Designing a minibinder against UPF0102 protein C8D82_1229

The target is UPF0102 protein C8D82_1229 from Lentisphaerota.

Target sequence: MKLARAAHLALGRRGEAAACRLLEAKGFDILARNWRVKAGELDIVARDGASVVFVEVKTLHRKGFFRPLDNLSAHQKKRNFHAAQLYLRMIGGTGLPVRFDLVEVVASRWRLREIRHHHDYLPRLNWKEMPG

Starting binder sequence: MSAVEKLLSMVLVAIDINEANGGEAFRISFDDRGRYVEIIVDDDGNLSVIVDGVRVEVANVNDPDADRKVFRTVDEIVDRFYGGDQ

Modelled complex:
């Protein structure tokens, strides 16, 4: 259990680090990582040209070593949208173009198998209307 | 960043992760300037780039000449698919 838990945490950190490397290689500027407030959290906040991009990192596991993220994701998405609003207010950037991207990290056992970057993956504008 | 710098950086990320995985296959996929790009290192170390479904073999990552082949082939891919700079 202790070794398996440490390996899970290390894989998650490797996945997020790989996501940041991918985004930087694409020319994004990483502004924040694991930005947490009481109301929610943001995995990666980045700048892509004129846009502030909130990037969610999801780890997908082919053999079920991780809990289903979709159930927790729905709740987490609401918290993340609230955190995004707070982040924008903090930087005085509520008028800036905003985009939500997804990076899927596909893992098998303790190894990264695939990284997929999805540009602008959410339905437009519903994130501001999500109930708190 | 130029198109060459971006694609090269992405290829280098794929190579680095393949090495960290002990040489196991690894894939990156993303949208880039209206094109769908995949970078694949397979279990045998063969690196390829796929742009909108068109596959270009780049190098074997275990080849002592791999770095030079990567730089040259990335240039060729950019010229072929992005050379009509817009």

All structures and outcomes here are computed predictions, and none has been checked by experiment.

1. What does N21->F do in the first helix of the starting binder? The modelled interaction gets much weaker, and the swap is dropped. Binder N21 hydrogen bonds with target R111 and with the backbone of target L112. Phenylalanine lies against target R14 and L112 but makes neither bond, and binder D16 also stops resting on target R21. The added nonpolar contact seems a poor trade for a small amide that can bond to the target's backbone.

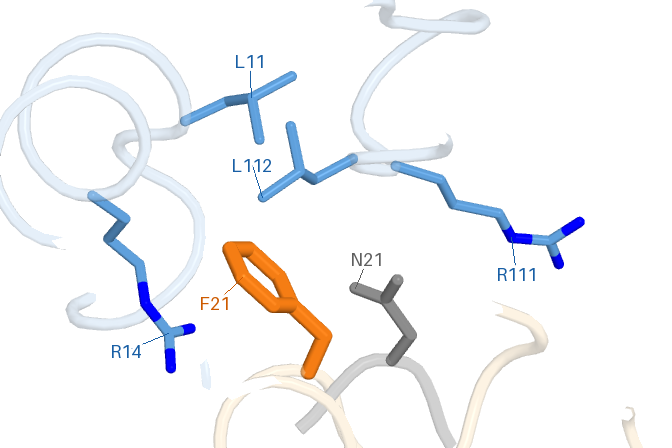
N21->F near target R14, R111 and L112, with the old side chain in gray, the new one in orange and the target's residues in blue. These views use one predicted model apiece and draw its polar contacts as dashes; some don't hold up in repeat predictions, and the text doesn't count them.

2. How does the binder fare with E24->Q in a loop and F26->Y in its first strand? The predicted effect is strongly negative, so the starting design stays. Binder E24 forms salt bridges with target R111 and R113, while F26 lies along target L112 through I115. The mutant cannot be placed reliably on the target, leaving no new contacts to read. Either the lost charge or the added hydroxyl could be responsible.

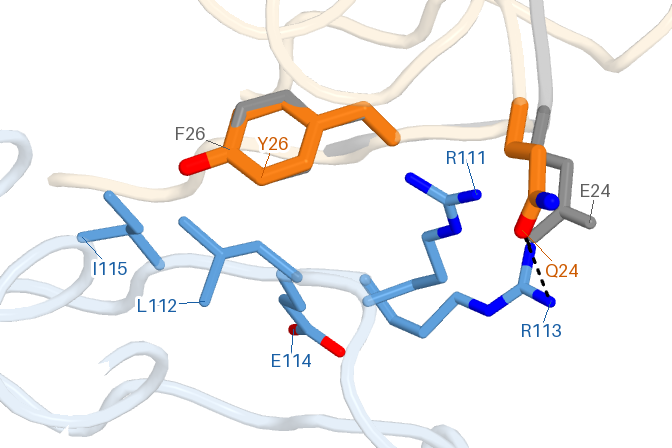
F26->Y and E24->Q beside target R111 through I115.

3. What follows from S9->A in the binder's first helix together with S29->K in its first strand? Predicted binding is stronger, and this mutant becomes the best design so far. Alanine keeps serine's contact with target A25 and generally suits a helix. Lysine preserves the backbone hydrogen bonds to target I115 and H117, and adds side-chain contact with target E114 and R116. Its salt bridge with E114 may outweigh the nearby positive charge of R116, though neither swap is tested alone.

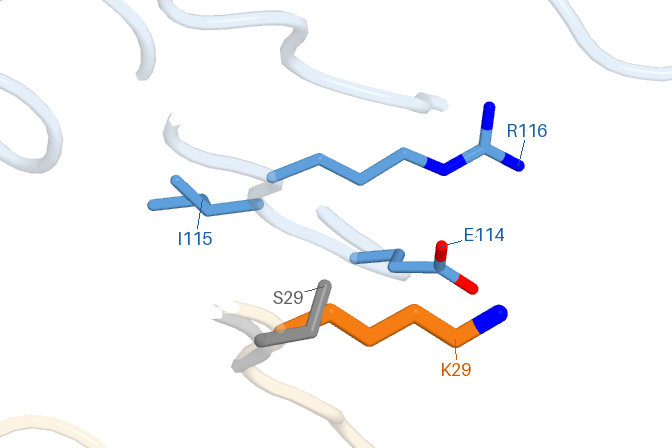
S29->K with target E114, I115 and R116.

4. Next come K6->F in the binder's helix and F30->M in its strand: what is their effect? The pair is predicted to be very damaging and is discarded. Binder K6 rests against target K26, which F30 only grazes, and both replacements contact that same lysine. Binder N21 even gains a hydrogen bond to target R14, and I28 a contact with target I115. These contacts do not explain the loss or show which swap causes it.

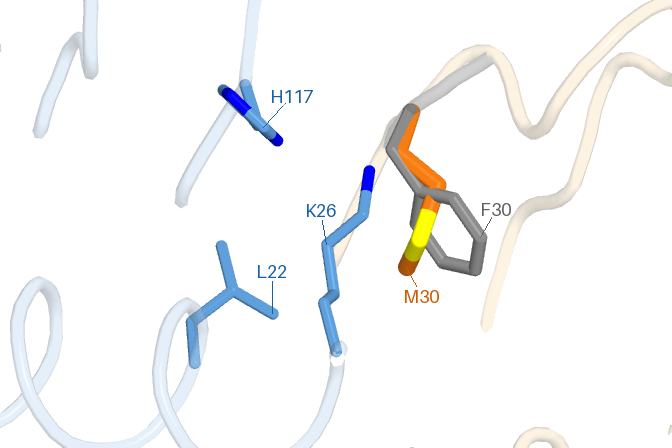
F30->M with target L22, K26 and H117.

5. What happens with I28->K, in the binder's first strand? Predicted binding is far weaker, and isoleucine stays. Binder I28 sits against target L22, a nonpolar side chain on a helix, whereas the lysine mutant has no dependable modelled position on the target. The likely reason is that a charged group is costly to bury beside leucine. Losing a branched residue that favors strands may add to the cost.

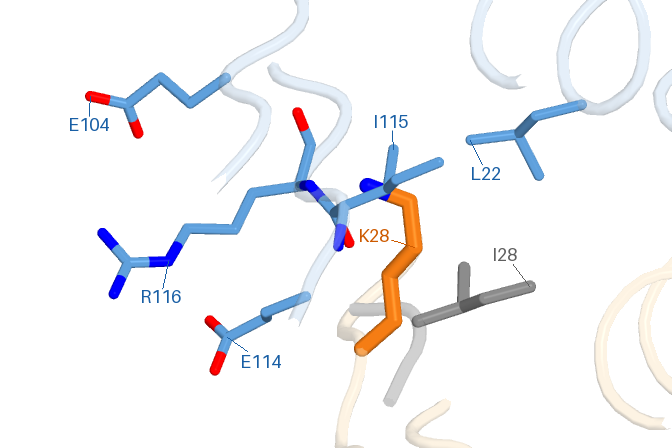
I28->K overlaid on the earlier design's pose, with target L22, E104 and E114 through R116.

6. Does D31->T, further along that binder strand, change anything? The predicted effect is neutral, and the swap is not adopted. In the best design so far, D31 only brushes target K26 and H117. Threonine at this position makes a hydrogen bond to target K26 through the backbone. Such a bond needs no particular side chain, which may be why the exchange matters so little.

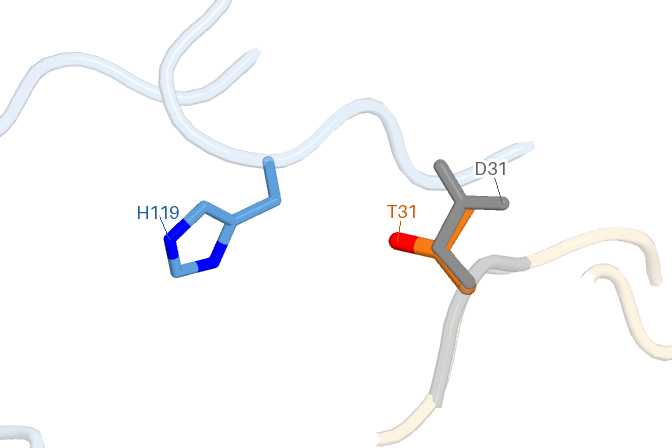
D31->T near target H119.

7. How does R27->Q in the binder's first strand affect the complex? It is predicted to be tolerated without gain, so arginine remains. Both residues form backbone-to-backbone hydrogen bonds with target R113 and I115 and lie against target E114. Glutamine adds a hydrogen bond to E114. The pairing of the two strands appears to be the main job here, and a long neutral side chain supports it about as well as a charged one.

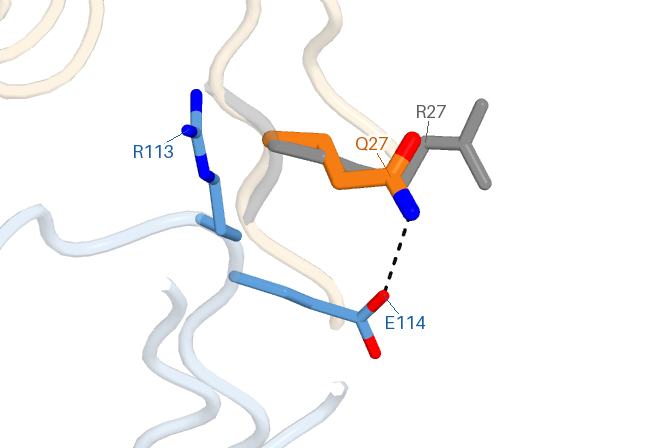
R27->Q with target R113 and E114.

8. What comes of combining V13->L in the binder's helix with E24->D in its loop? The modelled interaction is about as strong as before, and neither swap is kept. Leucine retains valine's contact with target R21 and also reaches target L22. Aspartate leans on target R113 where glutamate leans on R111, but keeps the salt bridges to both. Negative charge probably matters more than side-chain length beside these arginines.

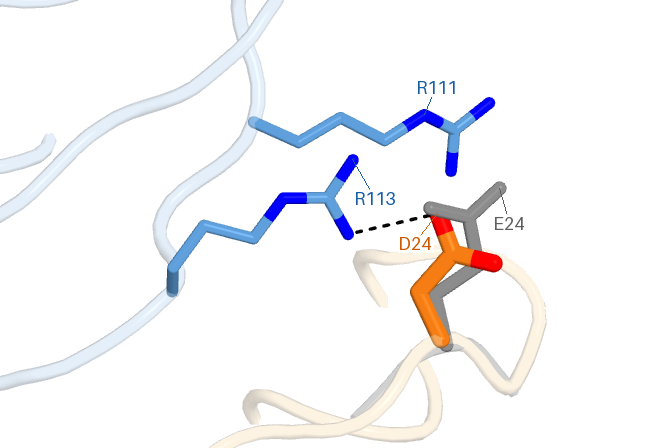
E24->D with target R111 and R113.

9. Suppose the binder takes M1->Q at its tip and F26->I in its strand: what results? Predicted binding is essentially unchanged, as is the best design so far. Methionine and glutamine both just skim the target around A25 and G27. Isoleucine gives up phenylalanine's contact with target I115 but still lies along target L112, R113 and E114. A smaller nonpolar side chain seems able to stand in for the ring.

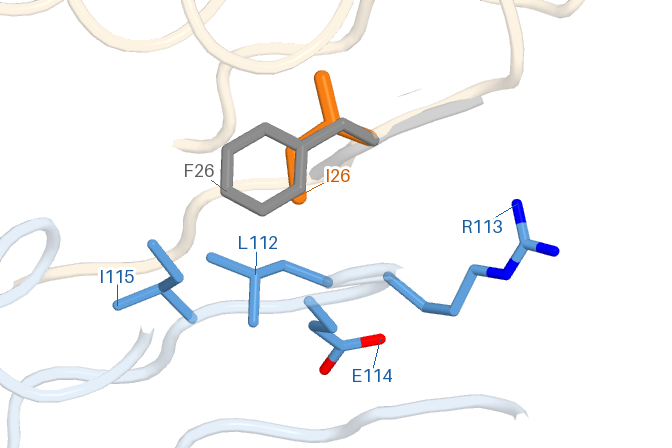
F26->I with target L112 through I115.

10. What does the binder's F26->Y do on its own? It is expected to hurt severely and is rejected. The phenylalanine's contacts along target L112 through I115 give way to a complex with no trustworthy arrangement. Since isoleucine is tolerated, the site probably lacks room or a bonding partner for tyrosine's hydroxyl. This swap could account for the result of mutant 2, which leaves the effect of E24->Q unknown.

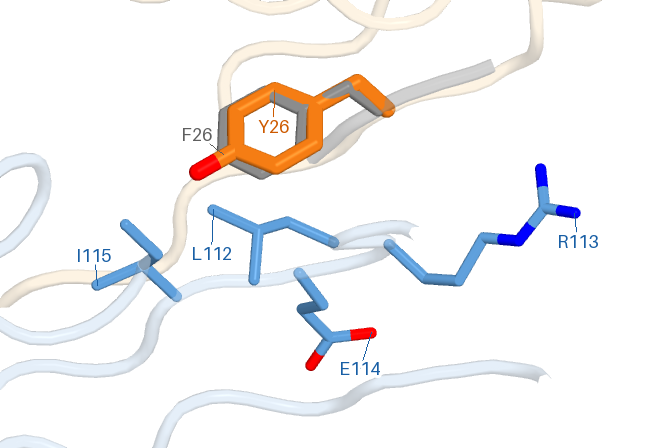
F26->Y with target L112 through I115.

11. And what of A25->Y, in the binder loop just before the strand? The predicted effect is negligible, so alanine is retained. Both side chains make only glancing contact with target L112 and R113. Binder R27 gains a salt bridge with target E114, without an overall benefit. The loop position presumably has open space around it, which would let it take the tyrosine that its neighbor cannot.

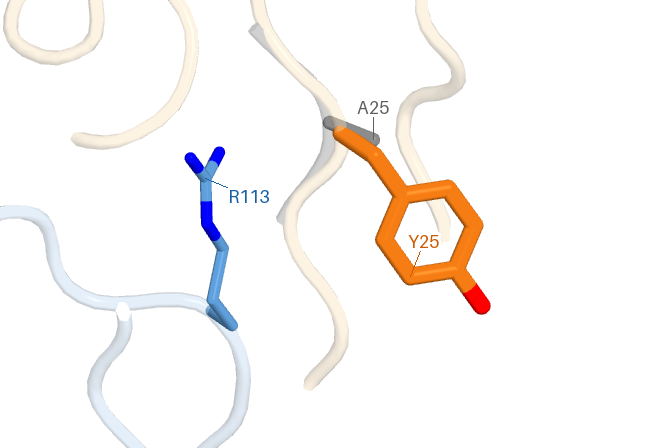
A25->Y near target R113.

12. How do D16->N in the binder's helix and E24->P in its loop work out together? The modelled interaction gets weaker, and both are left behind. Binder D16 forms a salt bridge with target R21, but asparagine has no lasting contact with the target. Proline loses the salt bridges to target R111 and R113 and merely brushes R111. Binder K6 and V13 also come away from target K26 and R21, respectively. Removing acids that face arginines is a plausible cause, though proline also constrains the backbone and the swaps cannot be separated.

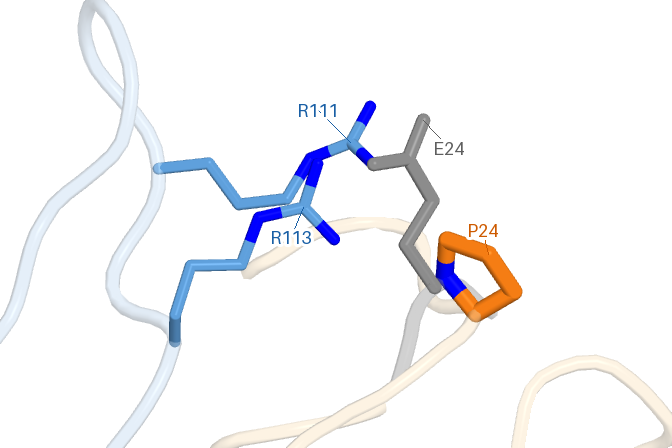
E24->P with target R111 and R113.

13. What is the effect of L12->Q in the binder's first helix? The swap is predicted to be advantageous, and it joins S9->A and S29->K in the best design so far. Leucine has no consistent contact with the target, and glutamine only just reaches target R21, so the contacts explain little. A polar side chain may simply suit a position at the rim of the interface better than a greasy one.

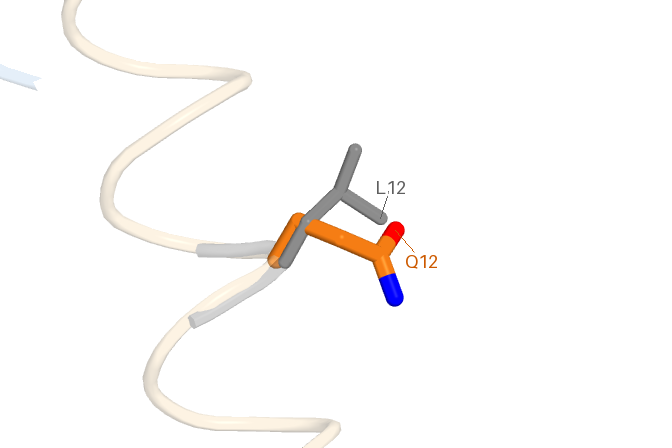
L12->Q, with no target residue close enough to be drawn.

14. On this updated binder, what do V11->A in the helix and F26->I in the strand do? Predicted binding holds about level, and the mutant is set aside. Neither valine nor alanine at position 11 engages the target. Isoleucine again contacts target L112 through E114 and misses I115, while binder F30 picks up a contact with target L22. This agrees with mutant 9: isoleucine looks acceptable but offers no evident advantage.

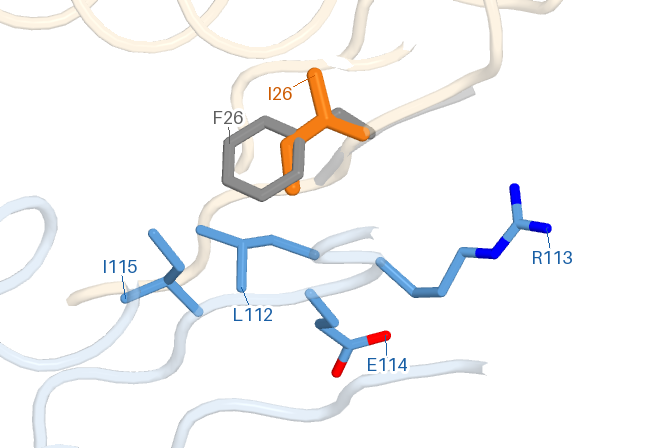
F26->I alongside target L112, R113, E114 and I115.

15. What if the binder's F26->I is paired with G22->R in the loop after the helix? The pair is expected neither to help nor to hurt, and is not carried forward. Binder G22 makes faint contact with target R111, while the long arginine reaches target W110. Arginine often lies well against aromatic rings, but no net gain appears here. Isoleucine shows the same shortened footprint as before, on target L112 through E114.

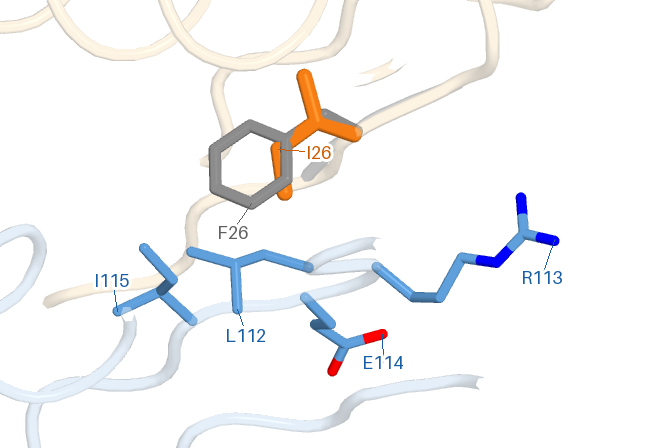
F26->I next to target residues L112 through I115.

16. How does the binder respond to K6->D in its helix and R27->N in its strand? The predicted effect is negative, so the best design so far stands. Aspartate loses lysine's contact with target K26 and only grazes target A25. Asparagine keeps the backbone bonds to target R113 and I115 and the contact with E114, but binder I28 loses touch with target L22. Shorter side chains may loosen the fit, though neither swap can be singled out. The opposite charges of binder D6 and target K26 yield no salt bridge.

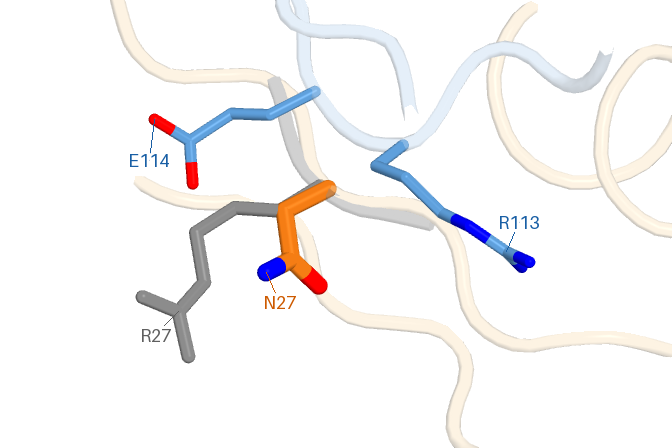
R27->N with target R113 and E114.

17. What does D31->T do in the binder's strand now that Q12 is present? The modelled interaction stays much the same, and aspartate is kept. This time both the old and the new residue hydrogen bond to target K26 through the backbone. As in mutant 6, the choice between these side chains seems to matter little.

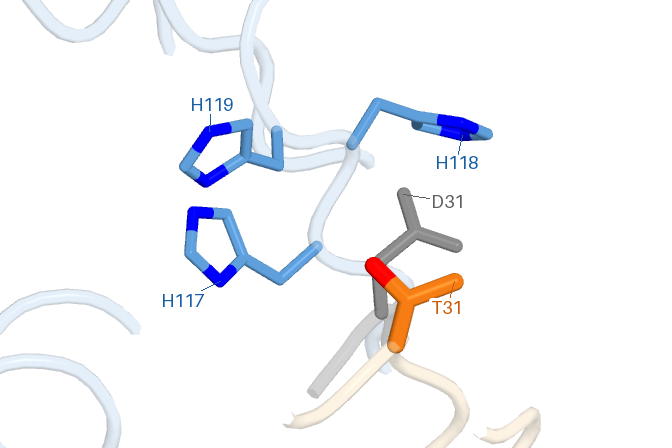
D31->T near target H117, H118 and H119.

18. What results from G22->R in the binder's loop with F30->A in its strand? The combination is predicted to be tolerated but no better, and is not retained. Arginine now sits close to the like charge of target R111. Alanine trades phenylalanine's contact with target K26 for a light touch on K26 and H117, and binder M10 loses contact with target A25. The ring at position 30 therefore looks dispensable, at least in this pairing.

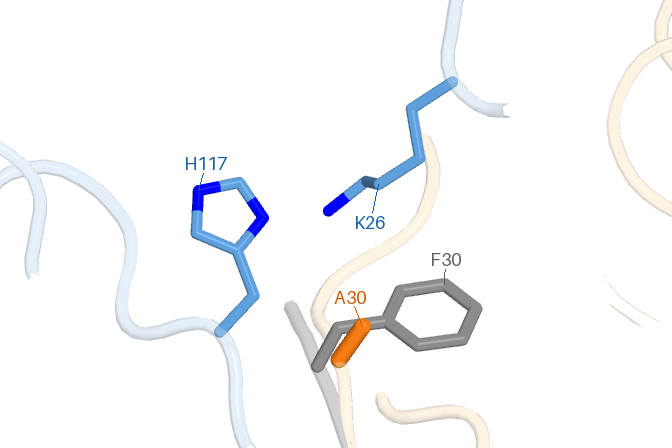
F30->A with target K26 and H117.

19. What happens when the binder's first helix takes both A9->I and A20->Y? Predicted binding is much weaker, and both alanines stay. Isoleucine still contacts target A25. Tyrosine lies against target R14, whereas binder A20 only skims target R111, and binder K6 loses its contact with target K26. The extra bulk may shift the helix on the target, but either swap could be the cause.

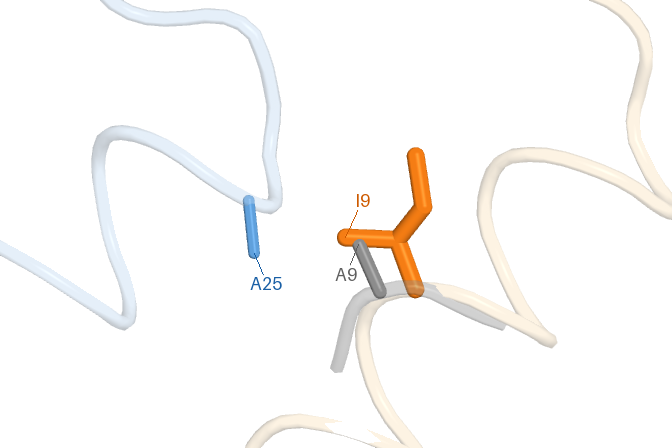
A9->I with target A25.

The best design overall is mutant 13, which carries S9->A, L12->Q and S29->K. Its modelled interface is confident, and its predicted binding is stronger than that of the starting design.

Final binder sequence: MSAVEKLLAMVQVAIDINEANGGEAFRIKFDDRGRYVEIIVDDDGNLSVIVDGVRVEVANVNDPDADRKVFRTVDEIVDRFYGGDQ

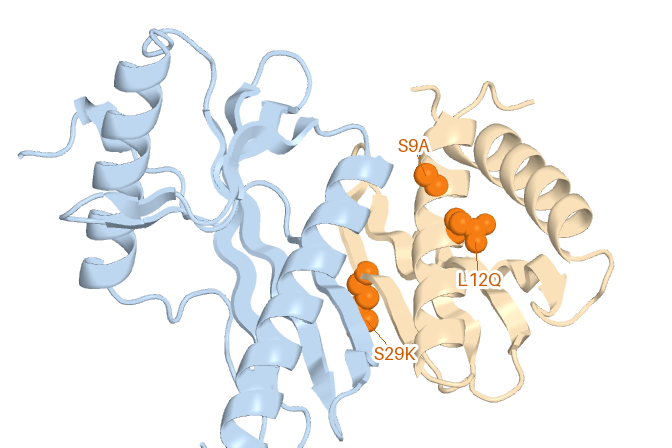
The whole final complex, with the target in pale blue, the binder in pale orange and the side chains that differ from the start as orange spheres.

The predictions favor a binder that pairs a strand with target R113 through H117, using the backbone of positions 27 and 29, and lays a helix across target R21 through K26. Nonpolar side chains suit the center: M10 and I28 against target L22, V13 or leucine against target R21, and F26 or isoleucine along target L112 through E114. Around them, the favored residues are N21 for hydrogen bonds to target R111 and L112, and polar Q12 at the rim. Acids at 16 and 24 facing the target's arginines, a small residue at 9, K29 near target E114 and K6 against target K26 are also favored, though the evidence comes only from paired swaps. Positions 22, 25 and 31 appear more forgiving.

The clearest things to avoid, according to the predictions, are phenylalanine at 21, tyrosine at 26 and lysine at 28. Removing both acids or enlarging both 9 and 20 is also expected to hurt, and extra contacts alone are no sign of stronger predicted binding.